# A minibinder for a DUF4364 family protein, edit by edit

An exposed leucine, flanked by aspartates, marked the binding site on the target, a DUF4364 family protein from Bacillota. Facing it was a minibinder of 90 residues. All the structures and binding effects that follow were computed, and none was measured.

Target sequence: MQQHGFIHDMLDVKVLILFVASKALYPLSLQKIYELCFQDDCLSYFDVSVAVPQMVESGHLEKTGEDEYVITDKGREQEEVTSDAIAYPVMQRALAAVERFNREIKRQSMVRTEVIPREGGDFSVVLGLDDEKSNLMTLELMAPTQTQGRALARAFSRRAEKIFQLVMTELLEEAEGKNNEKL

Starting binder: SDDDELEKEIIKAAKEKARKAAKEYLKTGKTQTVTIDLSDYDSSSRKGIVTVTLYPDGTIKTEFKANAAGLAVVKKLAKTIEKILALVAN

The two are predicted to dock like this:
Amino acid sequence: MQQHGFIHDMLDVKVLILFVASKALYPLSLQKIYELCFQDDCLSYFDVSVAVPQMVESGHLEKTGEDEYVITDKGREQEEVTSDAIAYPVMQRALAAVERFNREIKRQSMVRTEVIPREGGDFSVVLGLDDEKSNLMTLELMAPTQTQGRALARAFSRRAEKIFQLVMTELLEEAEGKNNEKL
Amino acid sequence: SDDDELEKEIIKAAKEKARKAAKEYLKTGKTQTVTIDLSDYDSSSRKGIVTVTLYPDGTIKTEFKANAAGLAVVKKLAKTIEKILALVAN
């Protein structure tokens, strides 16, 4: 009985890579292409590592940086012809993964971090979260070392929206909840 | 569900044949030929045949002929088959 992760040859691998690359809004690394295509198939990294360079050579993908790949116009035309060969459950899982990836990269592009040394030997860590139109939050924290400052910046980059929600929740609960409780 | 539906079925069949040829090429490296004759699928006035060949060196050669009614379908089949074989051509 065949399963959702049934991809056995290079044609099927390239067809799925084309689908994923066509839906991605940002350049993809080799590792990310593997992750988006083969969430349920743990053995296909080598297939991707062979397919992607071949697809660059054939003009279906373009290498735009050190580990950055994008689909070309030729690749998009090809995808239109081949995407119906993808089993529906496989296609739906890959599409959902790419949509999550697109949202995450968009979110990360709205995060700013900076670690600034100060004369006292400690560091100022400036952490910003924007939306498309405005700054939602800017935090400035102090770190005693550059290592801690960088750790704070990395953590904020991953968790900025959650941190914003927590700050807003605490402030709004204080403004509304404690006043109500006094009454 | 007239000529458009039949065209979709012929294109689907051409894709399946092209995929099988592409997979055989990956396995063997030998010349693969895909032929679609409209008369095998369509009893209407549309006539035509397309042959697309993928050679060991990765070269793809397309030959076709059709009457006026069949020409558009045959050209679309040729393009479709060529695109699929190009994914595996060296």
């Amino acid at each position: 009985m065949q399963q959702h992760g049934f991809i056995h040859d290079m044609l099927d691998v390239k067809v799925l890579i084309l689908f994923v690359a066509s839906k991605a809004l940002y350049p993809l690394s080799l590792q990310k292409i593997y992750e988006l295509c083969f969430q349920d198939d743990c053995l296909s990294y080598f297939d991707v590592s062979v397919a992607v360079p071949q697809m660059v050579e054939s003009g279906h993908l373009e290498k735009t940086g050190e580990d950055e790949y994008v689909i070309t116009d030729k690749g998009r035309e090809q995808e239109e012809v081949t995407s119906d060969a993808i089993a529906y459950p496989v296609m739906q899982r890959a599409l959902a993964a790419v949509e999550r990836f697109n949202r995450e990269i968009k979110r990360q592009s709205m995060v700013r971090t900076e670690v600034i040394p100060r004369e006292g030997g400690d560091f100022s860590v400036v952490l910003g979260l924007d939306d498309e139109k405005s700054n939602l939050m800017t935090l400035e924290l102090m770190a005693p070392t550059q290592t801690q400052g960088r750790a704070l910046a990395r953590a904020f980059s991953r968790r900025a929206e959650k941190i914003f929600q927590l700050v807003m929740t605490e402030l709004l609960e204080e403004a509304e909840g404690k006043n109500n409780e006094k009454l | 569900s007239d000529d458009d539906e039949l065209e979709k079925e012929i294109i689907k069949a051409a894709k399946e044949k092209a995929r099988k040829a592409a997979k055989e090429y990956l396995k063997t490296g030998k010349t693969q030929t895909v032929t679609i004759d409209l008369s095998d699928y369509d009893s209407s006035s549309r006539k035509g045949i397309v042959t697309v060949t993928l050679y060991p060196d990765g070269t793809i050669k397309t030959e076709f002929k059709a009457n006026a009614a069949g020409l558009a379908v045959v050209k679309k089949l040729a393009k479709t088959i060529e695109k699929i074989l190009a994914l595996v051509a060296n």

That leucine was the target's L11, and both binder helices reached it. From helix 1, R19, K23 and L26 lay against it, while K15 and K23 formed salt bridges with target aspartates. From helix 2, L87 and V88 met L11, and K83 and I84 rested on the target's V81. Each round made one edit to the best design so far, the parent, and was judged against it.

## Round 1: T80I

The binder's T80, on helix 2, only grazed the target's V81. With isoleucine in its place, predicted affinity rose, and T80I was carried forward. The new side chain made equally little contact, so the interface offered no clear explanation. Trading a hydroxyl for hydrocarbon may have suited the binder's own packing.

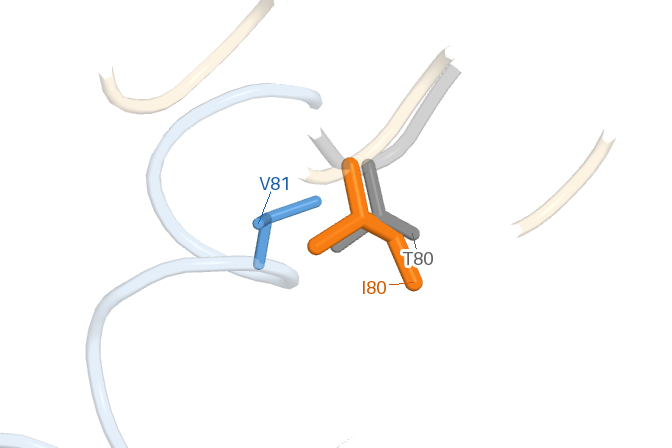
T80I beside the target's V81, with the old side chain in gray, the new one in orange and the target in blue. The close-ups each come from a single predicted structure, whose polar contacts are dashed; some don't hold up in repeat predictions, and the text doesn't count them.

## Round 2: F64M

On strand 3 of the binder, F64 had no lasting contact with the target. Replacing its ring with methionine left predicted affinity about level, and the parent stayed. M64 also kept clear of the target. Elsewhere, a salt bridge appeared between the binder's R19 and the target's D84, with no evident benefit.

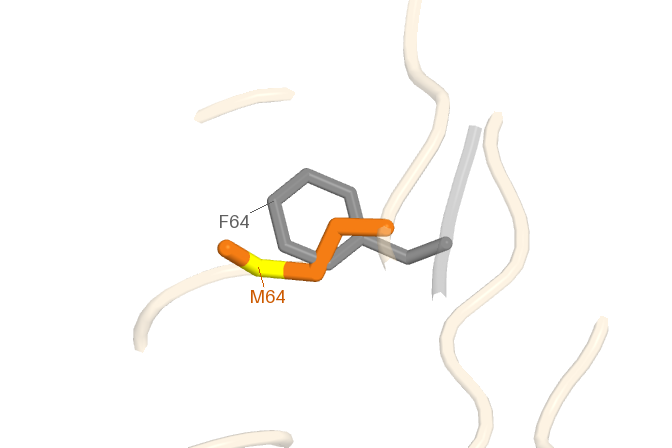
F64M, with no target residue near enough to be drawn.

## Round 3: L87K

Near the end of helix 2, the binder's L87 nestled among the target's L11, L18 and Q78, and its backbone hydrogen-bonded to K14. Lysine here was predicted to weaken binding severely. The variant could not be placed reliably on the target, so its contacts were unknown. The likely cost was forcing a charge into a largely nonpolar pocket, beside the target's own positive K14.

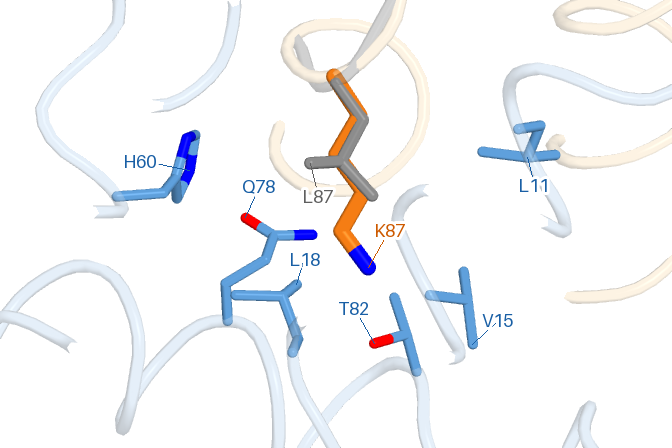
L87K, superimposed on the parent's pose, with target residues L11, V15, L18, H60, Q78 and T82.

## Round 4: V88F

One position along, the binder's V88 leaned on the target's L11. The phenylalanine variant underperformed in silico by a wide margin, and no trustworthy bound arrangement emerged. A space that accommodated a compact valine probably had no room for an aromatic ring.

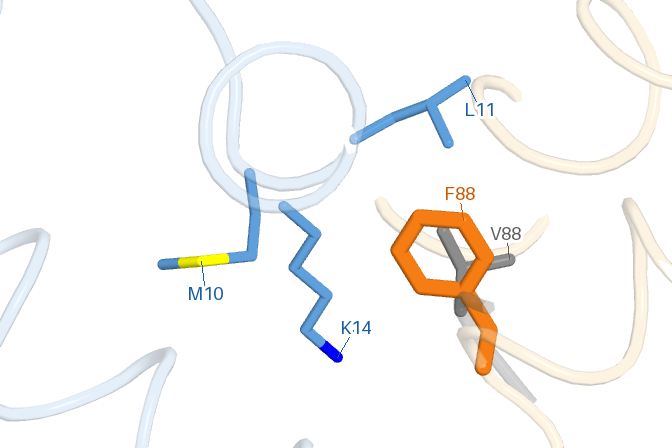
V88F with the target's M10, L11 and K14.

## Round 5: A72S

Farther back on helix 2, the binder's A72 made no consistent contact with the target. Serine had essentially no effect on predicted binding and was not kept. Its added hydroxyl found no steady partner on the target, which plausibly explained the indifference.

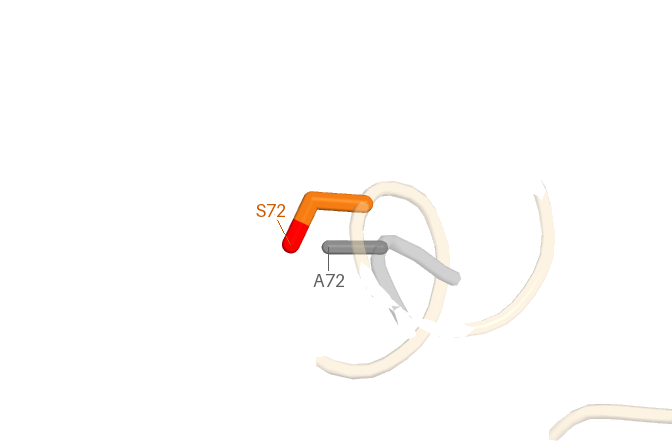
A72S, with no target residue within drawing range.

## Round 6: K30S

K30 lay in a binder loop outside the interface. When it became serine, predicted affinity held steady, and the parent was retained. S30 did not engage the target either, suggesting that neither length nor charge mattered much at this spot.

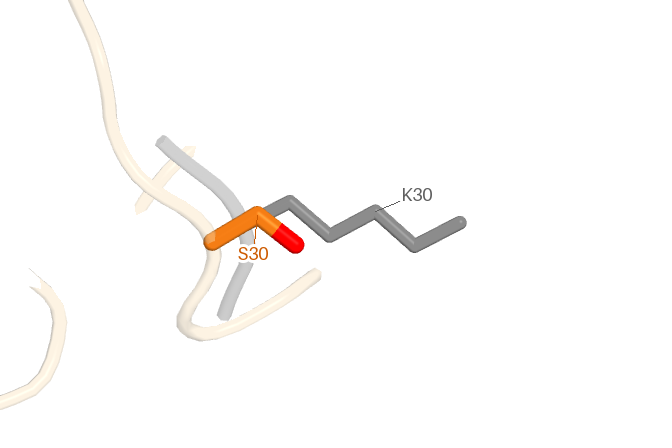
K30S, shown without target residues because none lay close by.

## Round 7: K83Y

In the parent, K83 on helix 2 made a backbone hydrogen bond to the target's Q78. Tyrosine at this position was expected to reduce affinity. Y83 did lie against the target's E77, Q78 and V81, and it hydrogen-bonded to E77, while the binder's R19 gained a salt bridge to the target's D84. However, the binder's L87 lost its packing against Q78. The bulky ring may have made its contacts at a neighbor's expense.

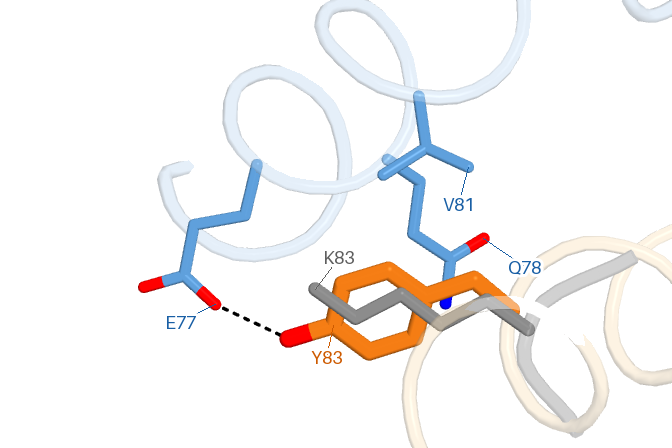
K83Y with the target's E77, Q78 and V81.

## Round 8: L26V

On helix 1, the binder's L26 spanned the target's M10 and L11. Predicted affinity fell when it was shortened to valine. V26 still touched M10 but no longer reached L11, which the binder's A22 now contacted. Alanine was presumably a poor stand-in, and valine's branching next to the backbone is also less comfortable in a helix.

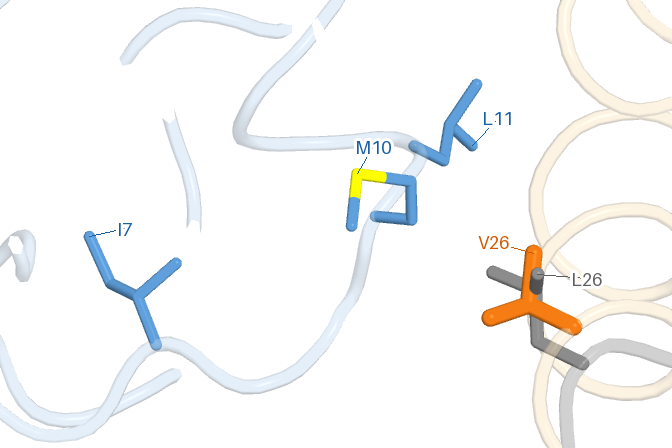
L26V beside target residues I7, M10 and L11.

## Round 9: I80L

The binder's I80, which just brushed the target's V81, was exchanged for its isomer, leucine. The edit was predicted to weaken binding, so isoleucine stayed. L80 actually packed more fully against V81, and the contacts therefore did not explain the loss. Side-chain shape within the binder may have counted for more than touching the target.

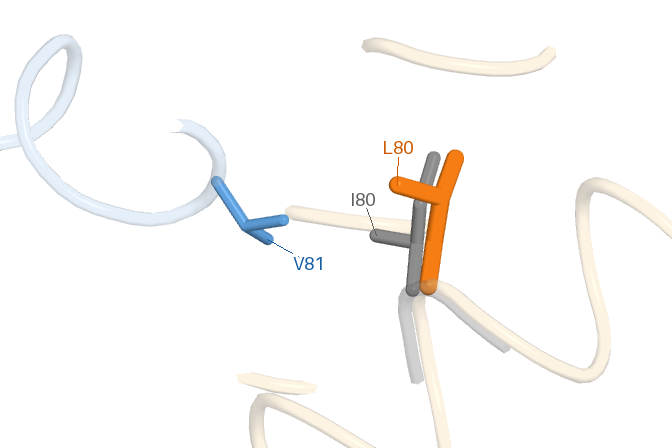
I80L next to the target's V81.

## Round 10: L26M

The binder's L26, resting on the target's M10 and L11, was this time changed to methionine. Predicted affinity fell sharply, and the variant had no dependable placement on the target. Since valine and methionine are both nonpolar, hydrophobicity alone seemed insufficient here. The site probably favored leucine's particular combination of reach and branching.

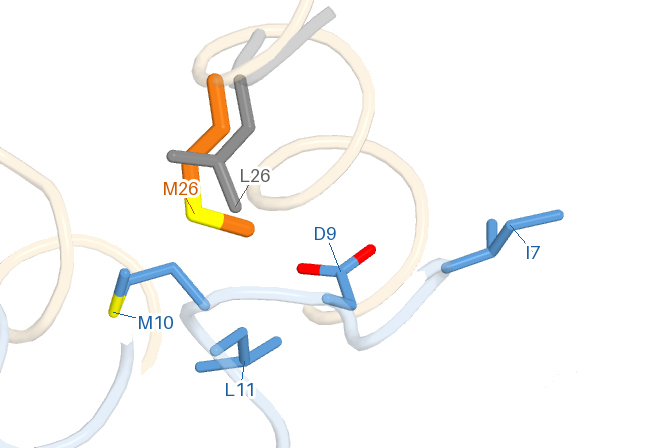
L26M with the target's I7, D9, M10 and L11.

## Round 11: K83I

Isoleucine replaced the binder's K83, whose backbone hydrogen-bonded to the target's Q78. This variant outperformed the parent in silico and took its place. I83 kept the backbone bond and packed against the target's E77, Q78 and V81, while the binder's K79 formed a salt bridge with E77. A nonpolar side chain smaller than tyrosine apparently covered this patch without disturbing the binder's L87, and the new charge pair may have helped.

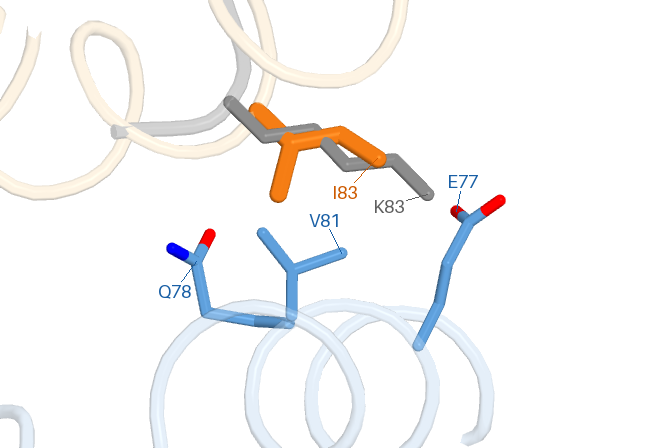
K83I facing target residues E77, Q78 and V81.

## Round 12: K23Y

On helix 1, the binder's K23 lay along the target's D9 and L11 and formed salt bridges with D9 and D12. Tyrosine was expected to reduce affinity greatly. Y23 touched D9, L11 and D12 and hydrogen-bonded to D12, but the salt bridges were gone. A neutral hydroxyl was most likely no substitute for a positive charge beside these aspartates.

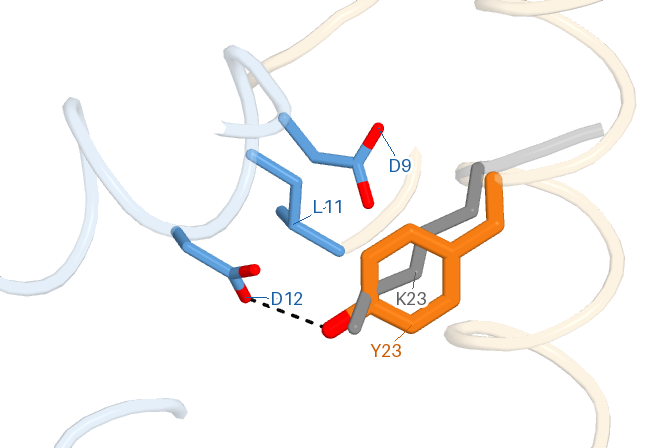
K23Y with the target's D9, L11 and D12.

## Round 13: R19K

A turn away, the binder's R19 rested on the target's L11 and A85 and, in this parent, paired with D84. The lysine variant underperformed in silico. K19 preserved the packing and the positive charge but lost the salt bridge. Arginine's longer reach and broad guanidinium group probably let it cover the nonpolar surface and meet the aspartate at once.

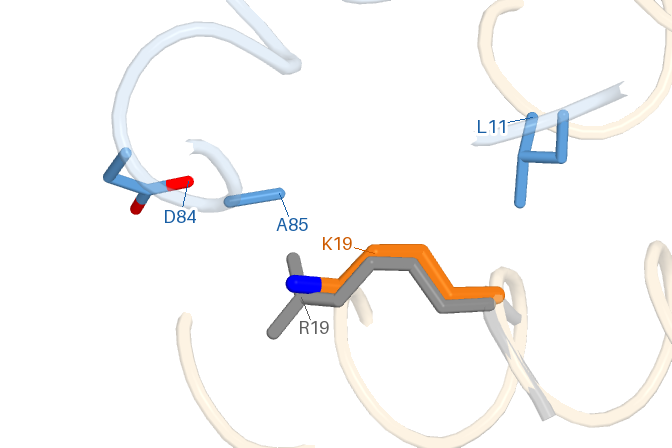
R19K among target residues L11, D84 and A85.

## Round 14: L87F

The binder's L87 was now surrounded by the target's L11, K14, L18, H60 and Q78, with its backbone hydrogen-bonded to K14. With phenylalanine there, predicted affinity fell. F87 retained all those contacts and reached the target's V15 and M55 as well, so no lost contact accounted for the result. The pocket seemed to tolerate a ring better than a charge, but the extra bulk may have strained the fit.

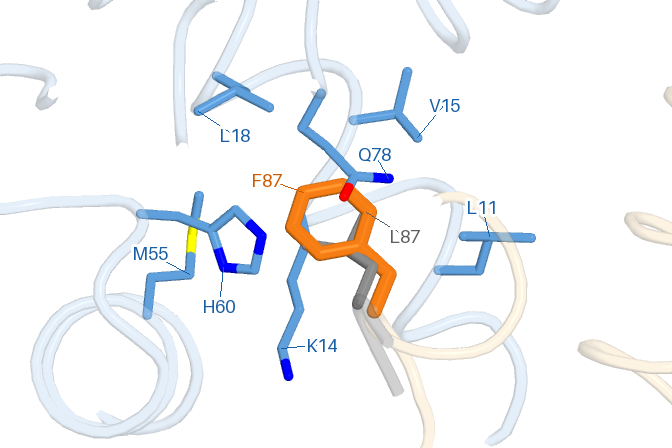
L87F with the target's L11, K14, V15, L18, M55, H60 and Q78.

## Round 15: A86K

A86, on the binder's helix 2, made only glancing contact with the target's H60. Lysine was predicted to weaken binding. K86 engaged H60 no more than alanine had, and the contacts left the loss unexplained.

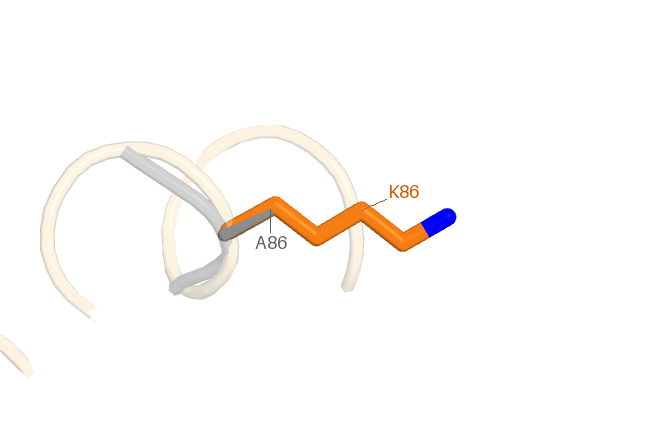
A86K, with no target residue close enough to appear.

## Round 16: I83M

The binder's I83 covered the target's E77, Q78 and V81 and made a backbone hydrogen bond to Q78. Methionine was expected to enhance affinity, and the edit was kept. M83 had the same partners and the same bond, so the reason could only be inferred. A flexible, uncharged chain may have molded to this surface better than isoleucine or tyrosine, and methionine also sits well in a helix.

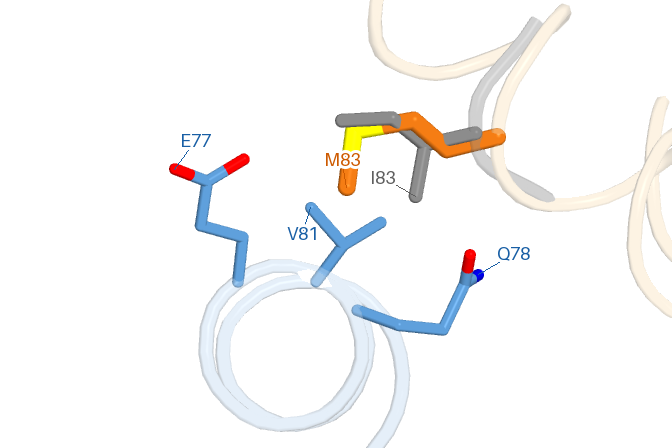
I83M against the target's E77, Q78 and V81.

## The resulting design: T80I/K83M

The best design overall came from round 16 and differed from the start by T80I/K83M. It far outperformed the starting binder in silico, and its interface was predicted with confidence.

Final binder: SDDDELEKEIIKAAKEKARKAAKEYLKTGKTQTVTIDLSDYDSSSRKGIVTVTLYPDGTIKTEFKANAAGLAVVKKLAKIIEMILALVAN

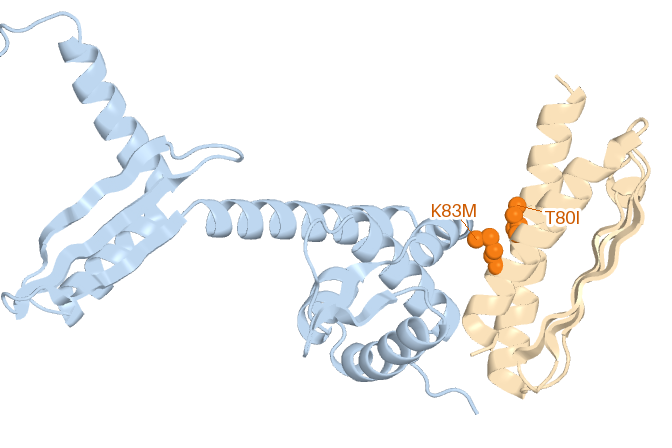
The whole final complex, with the target in pale blue, the binder in pale orange and the side chains changed by T80I/K83M as orange spheres.

## What the target asked of a binder

The predictions favored closely fitted aliphatic side chains around the target's L11: leucine at binder position 26, leucine at 87 in the pocket lined by the target's L18 and H60, and a compact valine at 88. On the neighboring patch, the binder's I84 rested on the target's V81, and position 83 did best with methionine, followed by isoleucine. Isoleucine was also preferred at binder position 80, although it hardly met the target.

Around this nonpolar center, the predictions favored positive side chains able to reach the target's aspartates. In the final model, the binder's K23 paired with the target's D12, and its R19 and K15 paired with D84. The binder's K15 and I84 were never varied, so their roles rested on modelled contacts alone.

The edits to avoid most, by predicted affinity, were lysine at binder position 87, phenylalanine at 88, methionine at 26 and tyrosine at 23. Smaller penalties came with rings at 83 or 87, valine at 26, leucine at 80 and lysine at 19 or 86, while the edits at 30, 64 and 72 made little difference. Several variants touched more of the target and still underperformed in silico, so matching shape and charge appeared to be a better guide than adding contacts.